The target is a cupin from Pandoraea, and the sequence used may cover only one domain of it. The site combines β-strand residues with neighbouring loops, offering nonpolar patches, exposed backbone and several charges.

Target sequence: MTASSTPSLITFAPAQAGEAIFDHPAEARRVSGNPQRVTRPFYTDALGEFDCGEWTCEPGAWCIAFGPHRQEYFSIIEGRIRISDLEGNASEFGPGDACVIPAGFEGVFEVVEPVRKHFVMFERKAT

The starting design is an 86-residue minibinder: SEEEFQRGLAAVIKRRQAELKEKYKDELSPRVVRRFHLIFAQKLKLAVAAQGIRDIGEVEKLASEIVAEIDELVAKGNTSDEPEGQ

Predicted structure:
């Protein structure tokens, strides 16, 4: 008798993290510094639309511009960031704070104190 | 006064952004121009703060240096119009 199975939960326990991905902001987008960013992926769905994990970054700042189908939820675990929009309006986020960067957003992402965040990136792919 | 300086700094930023837009309006997409506007304004404000500058002549010198950096990025072809996240 074959039992049907359902998927297991994926927790953000360190042992469940995928391989760390290291990068830096592109030169043409940098505002200050050249901070190292580290992504530890925890889950990506089959279509690559729903991608979540943990992210850390050194102090620095760079321009971001989300496409029309990409948006991000995050919550700050440690550190402090500041996000400014095209009009110069800025919001700061520290431990316990959360934010949605909606599709189409353009602005500056600044790491004020070394940050660790949990994120969910959603990007609708093909039809 | 601090108020006079901040008004002068804002005026330099606005004028230089208008000059950059005019210079590149036929060469760069609006999104890339907006990106360089953000880079210019933020780099200038950060440099002014970090160096303790309160003289508009020194602000203009920094502004010219940042514009030169932007011009160099454009000349190297660092002008992708592709959206990019974090």
């Amino acid at each position: 008798m074959t039992a049907s199975s359902t998927p297991s939960l994926i927790t953000f326990a360190p042992a469940q993290a995928g391989e760390a991905i290291f990068d830096h902001p592109a030169e043409a987008r940098r505002v200050s510094g050249n901070p190292q960013r580290v992504t530890r992926p925890f889950y990506t769905d089959a279509l690559g639309e729903f991608d979540c994990g943990e992210w850390t970054c050194e102090p620095g700042a760079w321009c971001i511009a989300f496409g029309p189908h990409r948006q991000e939820y995050f919550s700050i675990i440690e550190g402090r960031i500041r996000i400014s929009d095209l009009e110069g309006n800025a919001s700061e986020f520290g431990p316990g704070d959360a934010c949605v960067i909606p599709a189409g957003f353009e602005g500056v992402f600044e790491v004020v104190e070394p940050v660790r965040k949990h994120f969910v990136m959603f990007e609708r792919k093909a039809t | 006064s601090e108020e006079e300086f901040q008004r002068g700094l804002a005026a330099v930023i606005k004028r230089r952004q208008a000059e950059l837009k005019e210079k590149y309006k036929d060469e760069l997409s609006p999104r890339v121009v907006r990106r360089f506007h953000l880079i210019f304004a933020q780099k200038l404000k950060l440099a002014v703060a970090a160096q303790g500058i309160r003289d508009i002549g020194e602000v203009e010198k920094l502004a010219s240096e940042i514009v030169a950096e932007i011009d160099e990025l454009v000349a190297k072809g660092n002008t992708s119009d592709e959206p990019e996240g974090q």

Below, target residues are always labelled as such, and all others belong to the binder. Initially, helix 2 lies against target R29, V31, C63, L86 and V108, helix 3 meets target E27 and A28, and the C-terminal tail reaches target A65 and G67.

Every structure and effect here is computed by a predictive model, with no laboratory measurement. Each mutant is made from and compared with the current lead, initially the starting design, and its changes are carried forward only if it becomes the new lead.

## Mutant 1

The predicted effect of I39->V with Q42->Y on binding is essentially null. In helix 2, the shorter V39 still touches target R29 but no longer reaches target C63. Y42 keeps the glutamine's contact with target V31 and adds target S84 and V108, while K76 loses its salt bridge to target E27. Gains and losses may cancel, and the lead is unchanged.

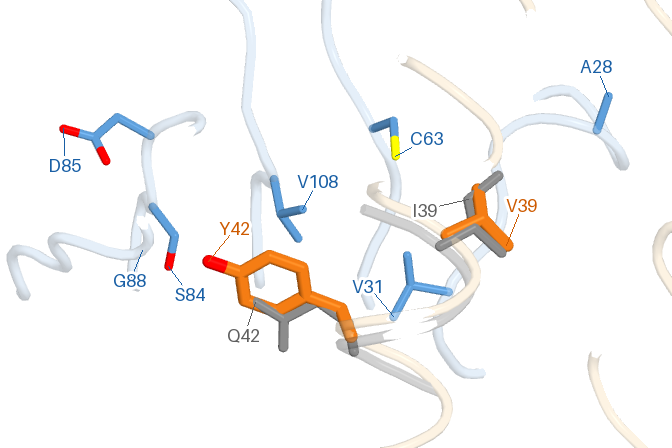
I39->V and Q42->Y near target V31, C63, S84 and V108, with old side chains gray, new ones orange and target residues blue. Each close-up shows one of several predicted models, with close polar atoms joined by dashes; the text counts only contacts that most of the models share.

## Mutant 2

With I39->R and P83->D, predicted binding weakens. R39 trades packing against target R29 and C63 for hydrogen bonds to the backbone of target E27, A28 and R30. In the tail, D83 touches target F66 and bonds to the target G67 backbone, but sits near the like charge of target E123. Lost nonpolar contact, repulsion or both may outweigh the new bonds.

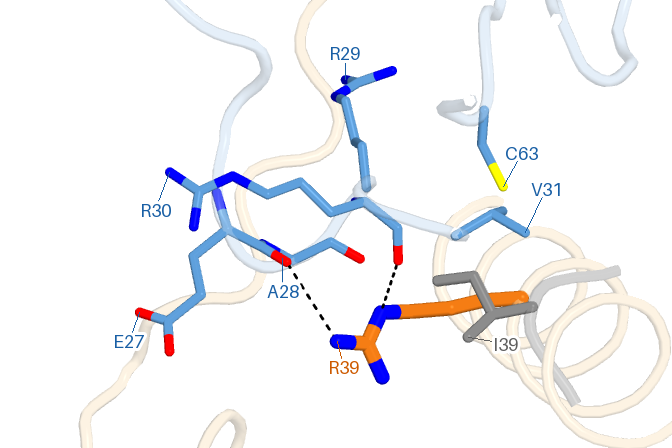
I39->R beside target E27, A28, R29, R30 and C63.

## Mutant 3

R31->H with Q86->R is a predicted downgrade to binding. Position 31 only grazes target E106 either way. The terminal R86 leaves target W55 and M121 for target T39 and F119, forming a salt bridge with target D51 but approaching positively charged target R70. R34, R35 and P83 each lose a packing contact, suggesting that the relocated tail disturbs the fit.

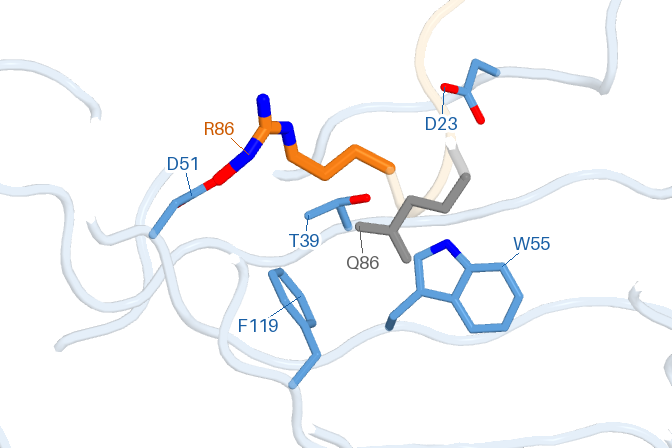
Q86->R near target T39, D51, W55 and F119, with the old binder laid onto the new pose.

## Mutant 4

The computed effect of R35->Y with L46->Y is strongly unfavorable. In the lead, R35 lies against target R29 and C63, while L46, further along helix 2, just brushes target V31 and S32. The model cannot place this mutant reliably, so new contacts cannot be assigned. Either ring could crowd the interface.

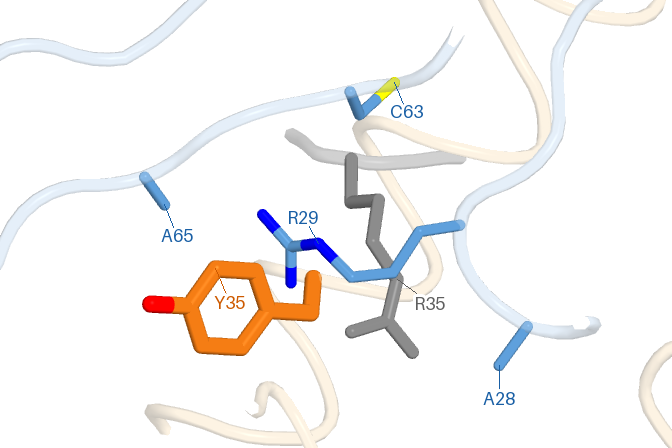
R35->Y with target A28, R29, C63 and A65.

## Mutant 5

With R35->M and E84->M, binding is expected to weaken. M35 retains contact with target R29 and C63 and removes a like-charge pairing. M84 still touches target R29, but the salt bridge to it disappears, as does the backbone hydrogen bond to target A65. R34 and P83 also lose packing. Relieving the apparent repulsion does not seem to offset these losses.

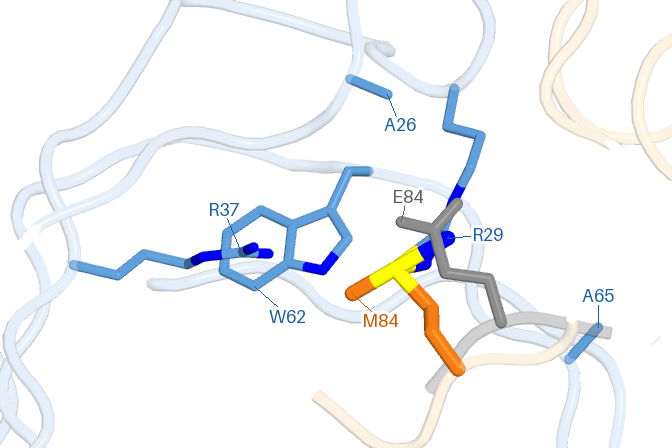
E84->M near target R29, R37, W62 and A65.

## Mutant 6

Think of I39->Y with L46->F as a large predicted downgrade. I39 normally fits against target R29 and C63, and L46 sits at the margin near target V31. No dependable bound arrangement emerges. As in mutant 4, two rings enter the binding face of helix 2, so excess bulk is plausible, though neither position is tested alone.

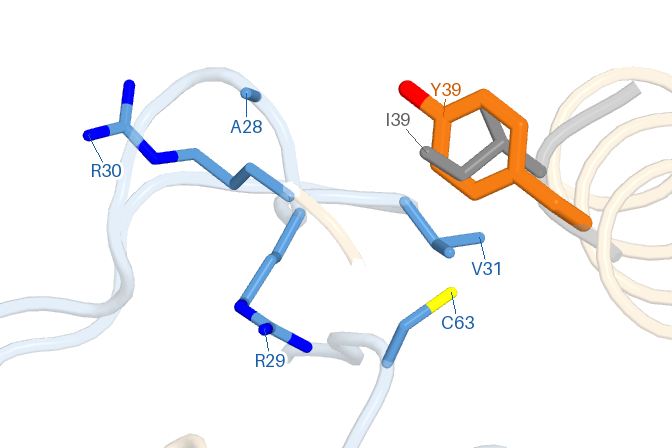
I39->Y with target A28, R29, V31 and C63.

## Mutant 7

For F36->Y with K43->L, the predicted effect is strongly unfavorable. Y36 skims target A28 as the phenylalanine did, and L43 rests on target V31 as the lysine did. Elsewhere, Q42 loses target V31 and L73 loses target A28. These modest shifts do not readily explain so large a drop.

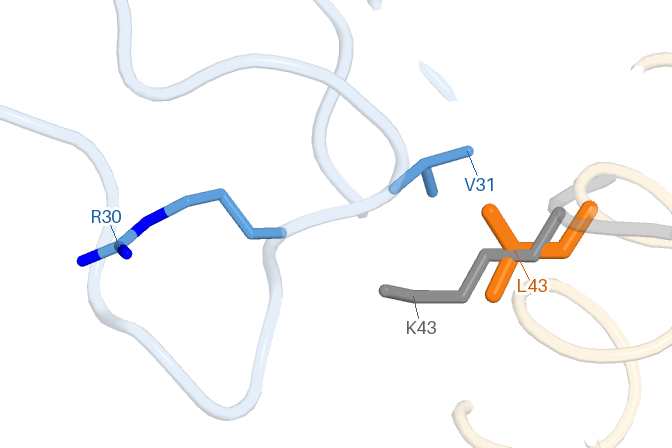
K43->L beside target R30 and V31.

## Mutant 8

With F36->Y and L73->F, predicted binding holds steady, and the lead stays. Y36 remains marginal, and F73 in helix 3 covers target E27 and A28 as leucine did, although the K76 salt bridge is lost. Because Y36 is tolerated here, K43->L is the likelier cause of the drop in mutant 7.

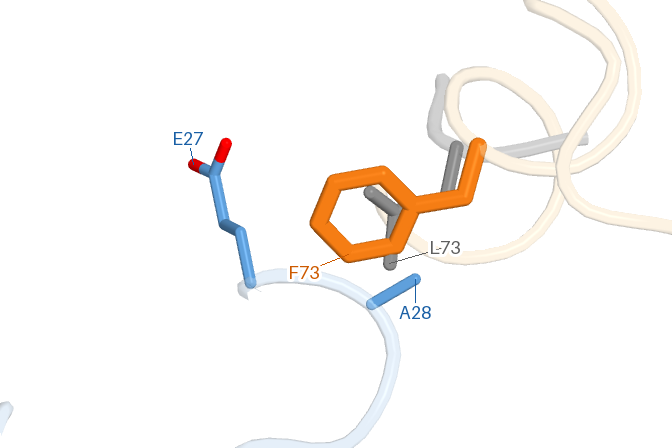
L73->F beside target E27 and A28.

## Mutant 9

R34->H with L73->D amounts to a large downgrade in modelled binding, leaving no reliable placement. R34 had packed against target L86 and formed a salt bridge with target E106, roles that a short, mostly neutral histidine is unlikely to fill. D73 would put a negative charge where leucine met acidic target E27. Either change could be responsible.

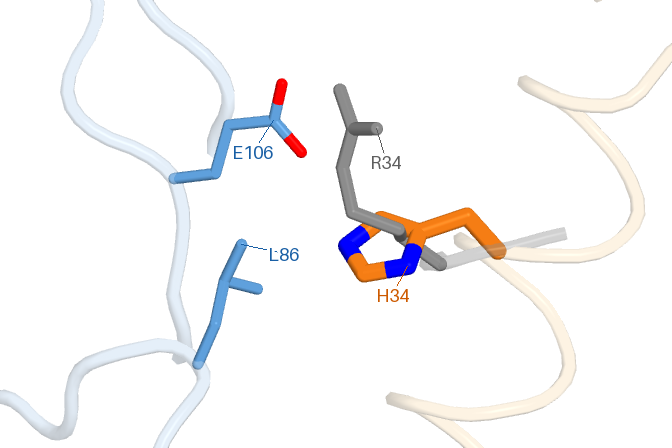
R34->H with target L86 and E106.

## Mutant 10

The predicted effect of L9->M with R35->K is strongly unfavorable. Position 9, in helix 1, has no persistent target contact before or after. K35 keeps the charge and the contact with target C63 but loses target R29, while R34 and L73 also shed contacts. Arginine's flat guanidinium group may matter more than charge alone, although an indirect effect of M9 is possible.

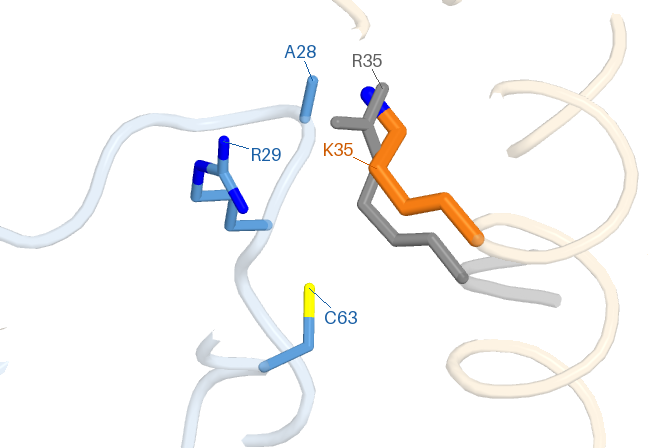
R35->K near target A28, R29 and C63.

## Mutant 11

With R35->A and I39->M, predicted binding weakens sharply. Both new residues touch target R29, and M39 adds target A28, but neither reaches target C63, which both had covered. E84 gains target W62, while the K76 salt bridge and the P83 contact disappear. Losing this cover over the cysteine is a plausible cost.

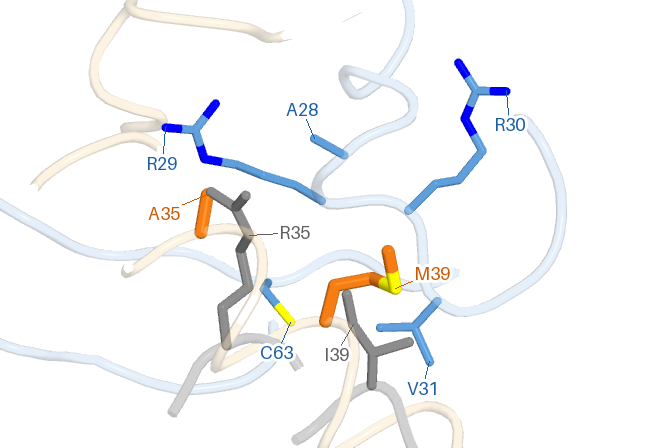
R35->A and I39->M near target A28, R29 and C63.

## Mutant 12

Think of Q42->Y with N78->L as a predicted upgrade to binding, which makes this the current lead. Y42 keeps target V31, extends its ring to target V108 and hydrogen-bonds to target E110. L78, just beyond helix 3, moves from target A28 to target E27. R35 gains a hydrogen bond to the target A28 backbone, while E84 lets go of target R29. Y42 also appeared in the neutral mutant 1, so either V39 masked its benefit or L78 contributes here.

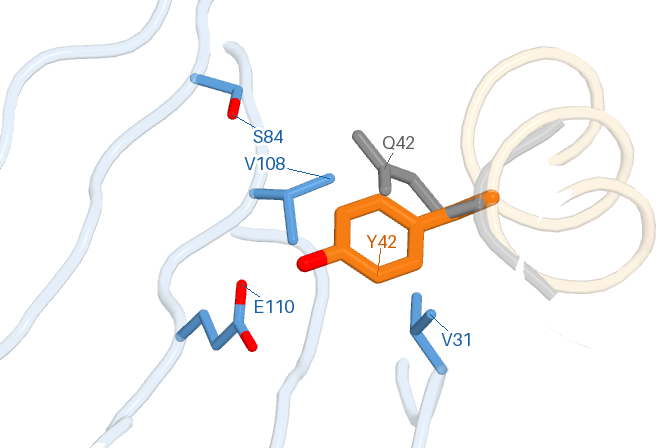
Q42->Y among target V31, S84, V108 and E110.

## Mutant 13

The computed effect of R35->L with F36->H is strongly unfavorable. L35 touches target C63 and A65, but loses target R29 and cannot supply the hydrogen bond to target A28. H36 gives up an already faint contact with target A28. R31 and E84 gain contacts, while R34, K76 and P83 lose them. Nonpolar contact alone seems an inadequate substitute for R35.

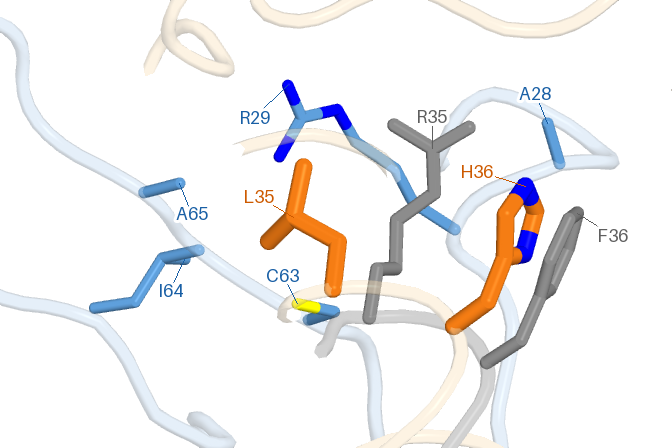
R35->L and F36->H near target A28, R29, C63 and A65.

## Mutant 14

With L38->V and I39->K, expected binding falls steeply. V38 keeps target C63 and L86 but falls short of target G107 and V108. K39, like R39 earlier, exchanges packing for backbone hydrogen bonds, here to target E27 and R30. R35 loses its hydrogen bond, although E84 regains target R29. The nonpolar centre of the interface is probably left underfilled.

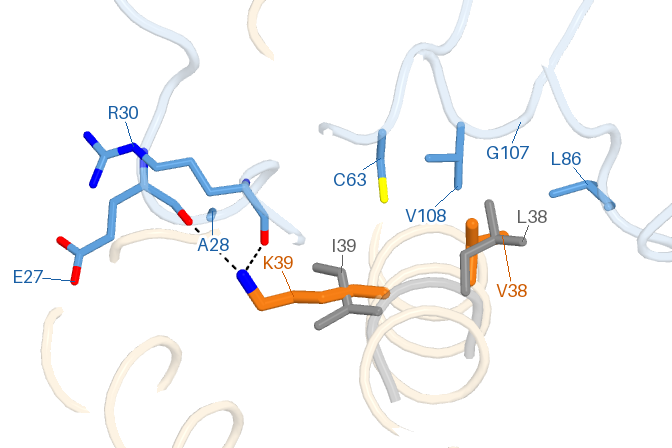
L38->V and I39->K near target E27, R30, C63, L86, G107 and V108.

## Mutant 15

V33->I with P83->Y is a predicted upgrade and becomes the current lead. Position 33 stays clear of the target. Where proline touched only target G67, Y83 spreads across target A65, F66, G67 and P68. E84 recovers its salt bridge to target R29, and the Q86 backbone bonds to target R37. The broad ring probably steadies the tail, though a contribution from I33 is not excluded.

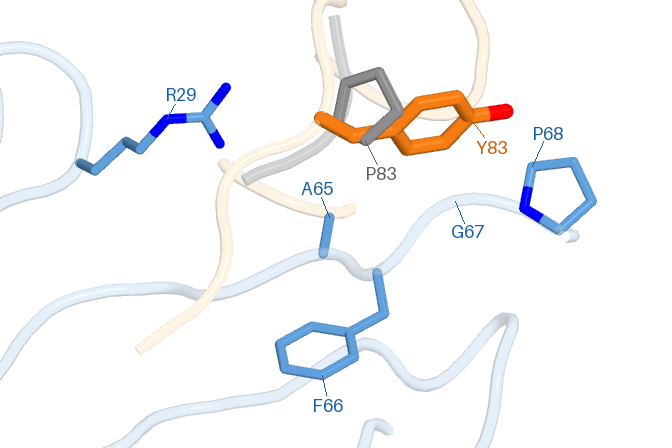
P83->Y beside target A65, F66, G67 and P68.

## Mutant 16

The predicted effect of E84->Q with Q86->M is about null, so neither is retained. Q84 replaces salt bridges to target R29 and R37 with a hydrogen bond to the former, and G85 takes over the backbone pairing with target A65. M86 keeps its backbone bonds, but swaps a hydrogen bond to target W55 and contact with target M121 for packing against target W55, F66 and F109. The tail's end appears able to trade one interaction for another.

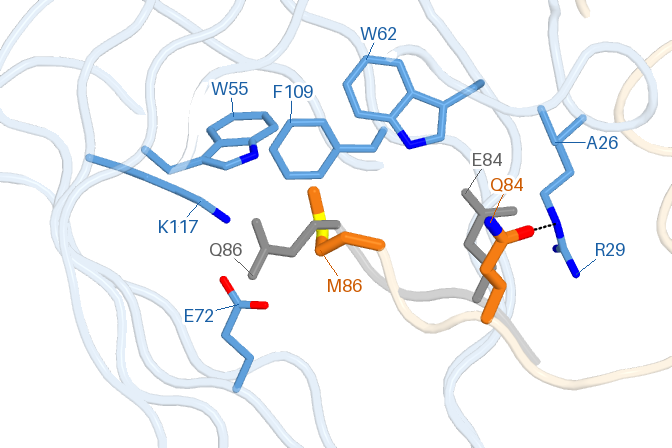
E84->Q and Q86->M near target R29, W55, W62 and F109.

## Mutant 17

With R31->I and R35->K, predicted binding weakens greatly, and the model finds no trustworthy arrangement. R31 had only brushed target A65 and E106, whereas R35 packed against target R29 and C63 and bonded to target A28. This second steep drop with K35 points toward position 35, although R31 was also replaced in the weaker mutant 3.

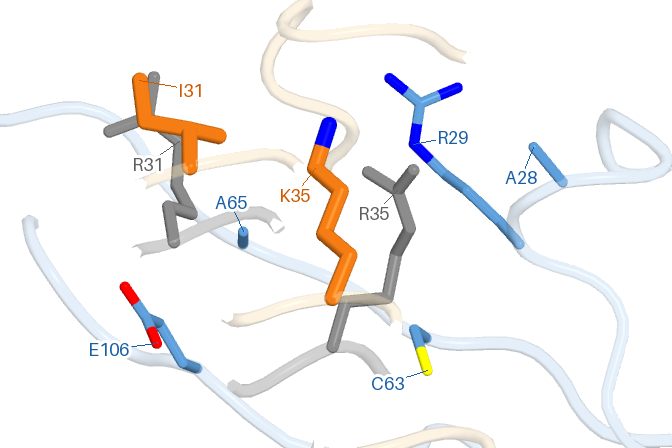
R31->I and R35->K with target A28, R29, C63, A65 and E106.

## Mutant 18

Think of F40->L with A49->E as an upgrade to predicted binding, and both are kept. Neither helix 2 position holds a lasting target contact before or after. Nearby, Y42 gains a hydrogen bond to the target D85 backbone, while E84 loses its salt bridge to target R37. The helix may settle differently, but the contacts do not establish the cause.

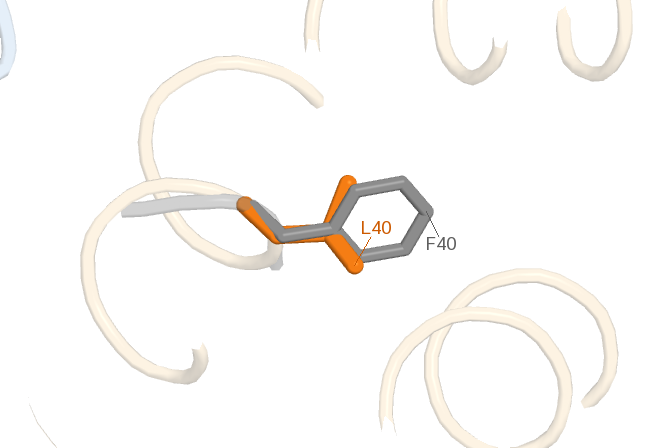
F40->L, with no target residue close enough to be drawn.

## Final design

Mutant 18 is the best design overall, combining V33->I, F40->L, Q42->Y, A49->E, N78->L and P83->Y. Its predicted binding is far better than that of the starting design, and its interface is modelled with confidence.

Final sequence: SEEEFQRGLAAVIKRRQAELKEKYKDELSPRVIRRFHLILAYKLKLAVEAQGIRDIGEVEKLASEIVAEIDELVAKGLTSDEYEGQ

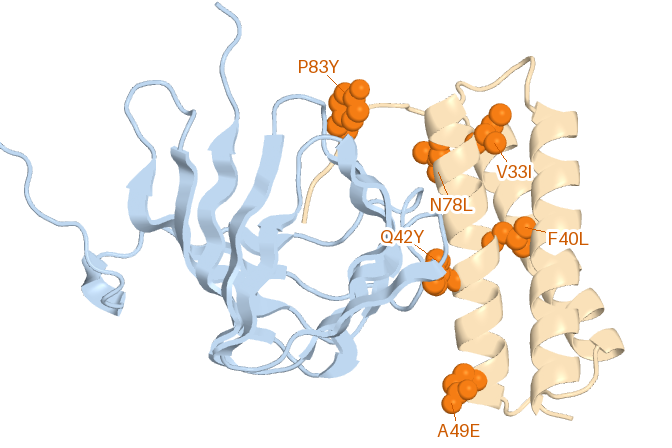
The final complex, with the target pale blue, the binder pale orange and side chains that differ from the start shown as orange spheres.

The predictions favor a helix with medium-sized nonpolar residues at its centre: L38 over target C63, L86, G107 and V108, and I39 against target R29 and C63. Long basic residues flank them, with R34 pairing with target E106, R35 bonding to the target A28 backbone and K43 resting on target V31. Every mutant that replaces R35 is predicted to bind less well, despite the neighbouring positive charge of target R29.

Tyrosine is favored at the edges, at position 42 over target S84 and V108 and at position 83 along target A65 to P68. Target E27 and A28 suit leucine or phenylalanine at position 73, with L78 and K76 also meeting target E27. The tail pairs its backbone with target A65, while its salt bridges appear replaceable.

The predictions argue against shortening L38, replacing R34, R35 or K43, putting charge or a ring at position 39, placing rings at position 46, and introducing aspartate at position 73 or 83. Because all changes were made in pairs, these single-position preferences remain inferences.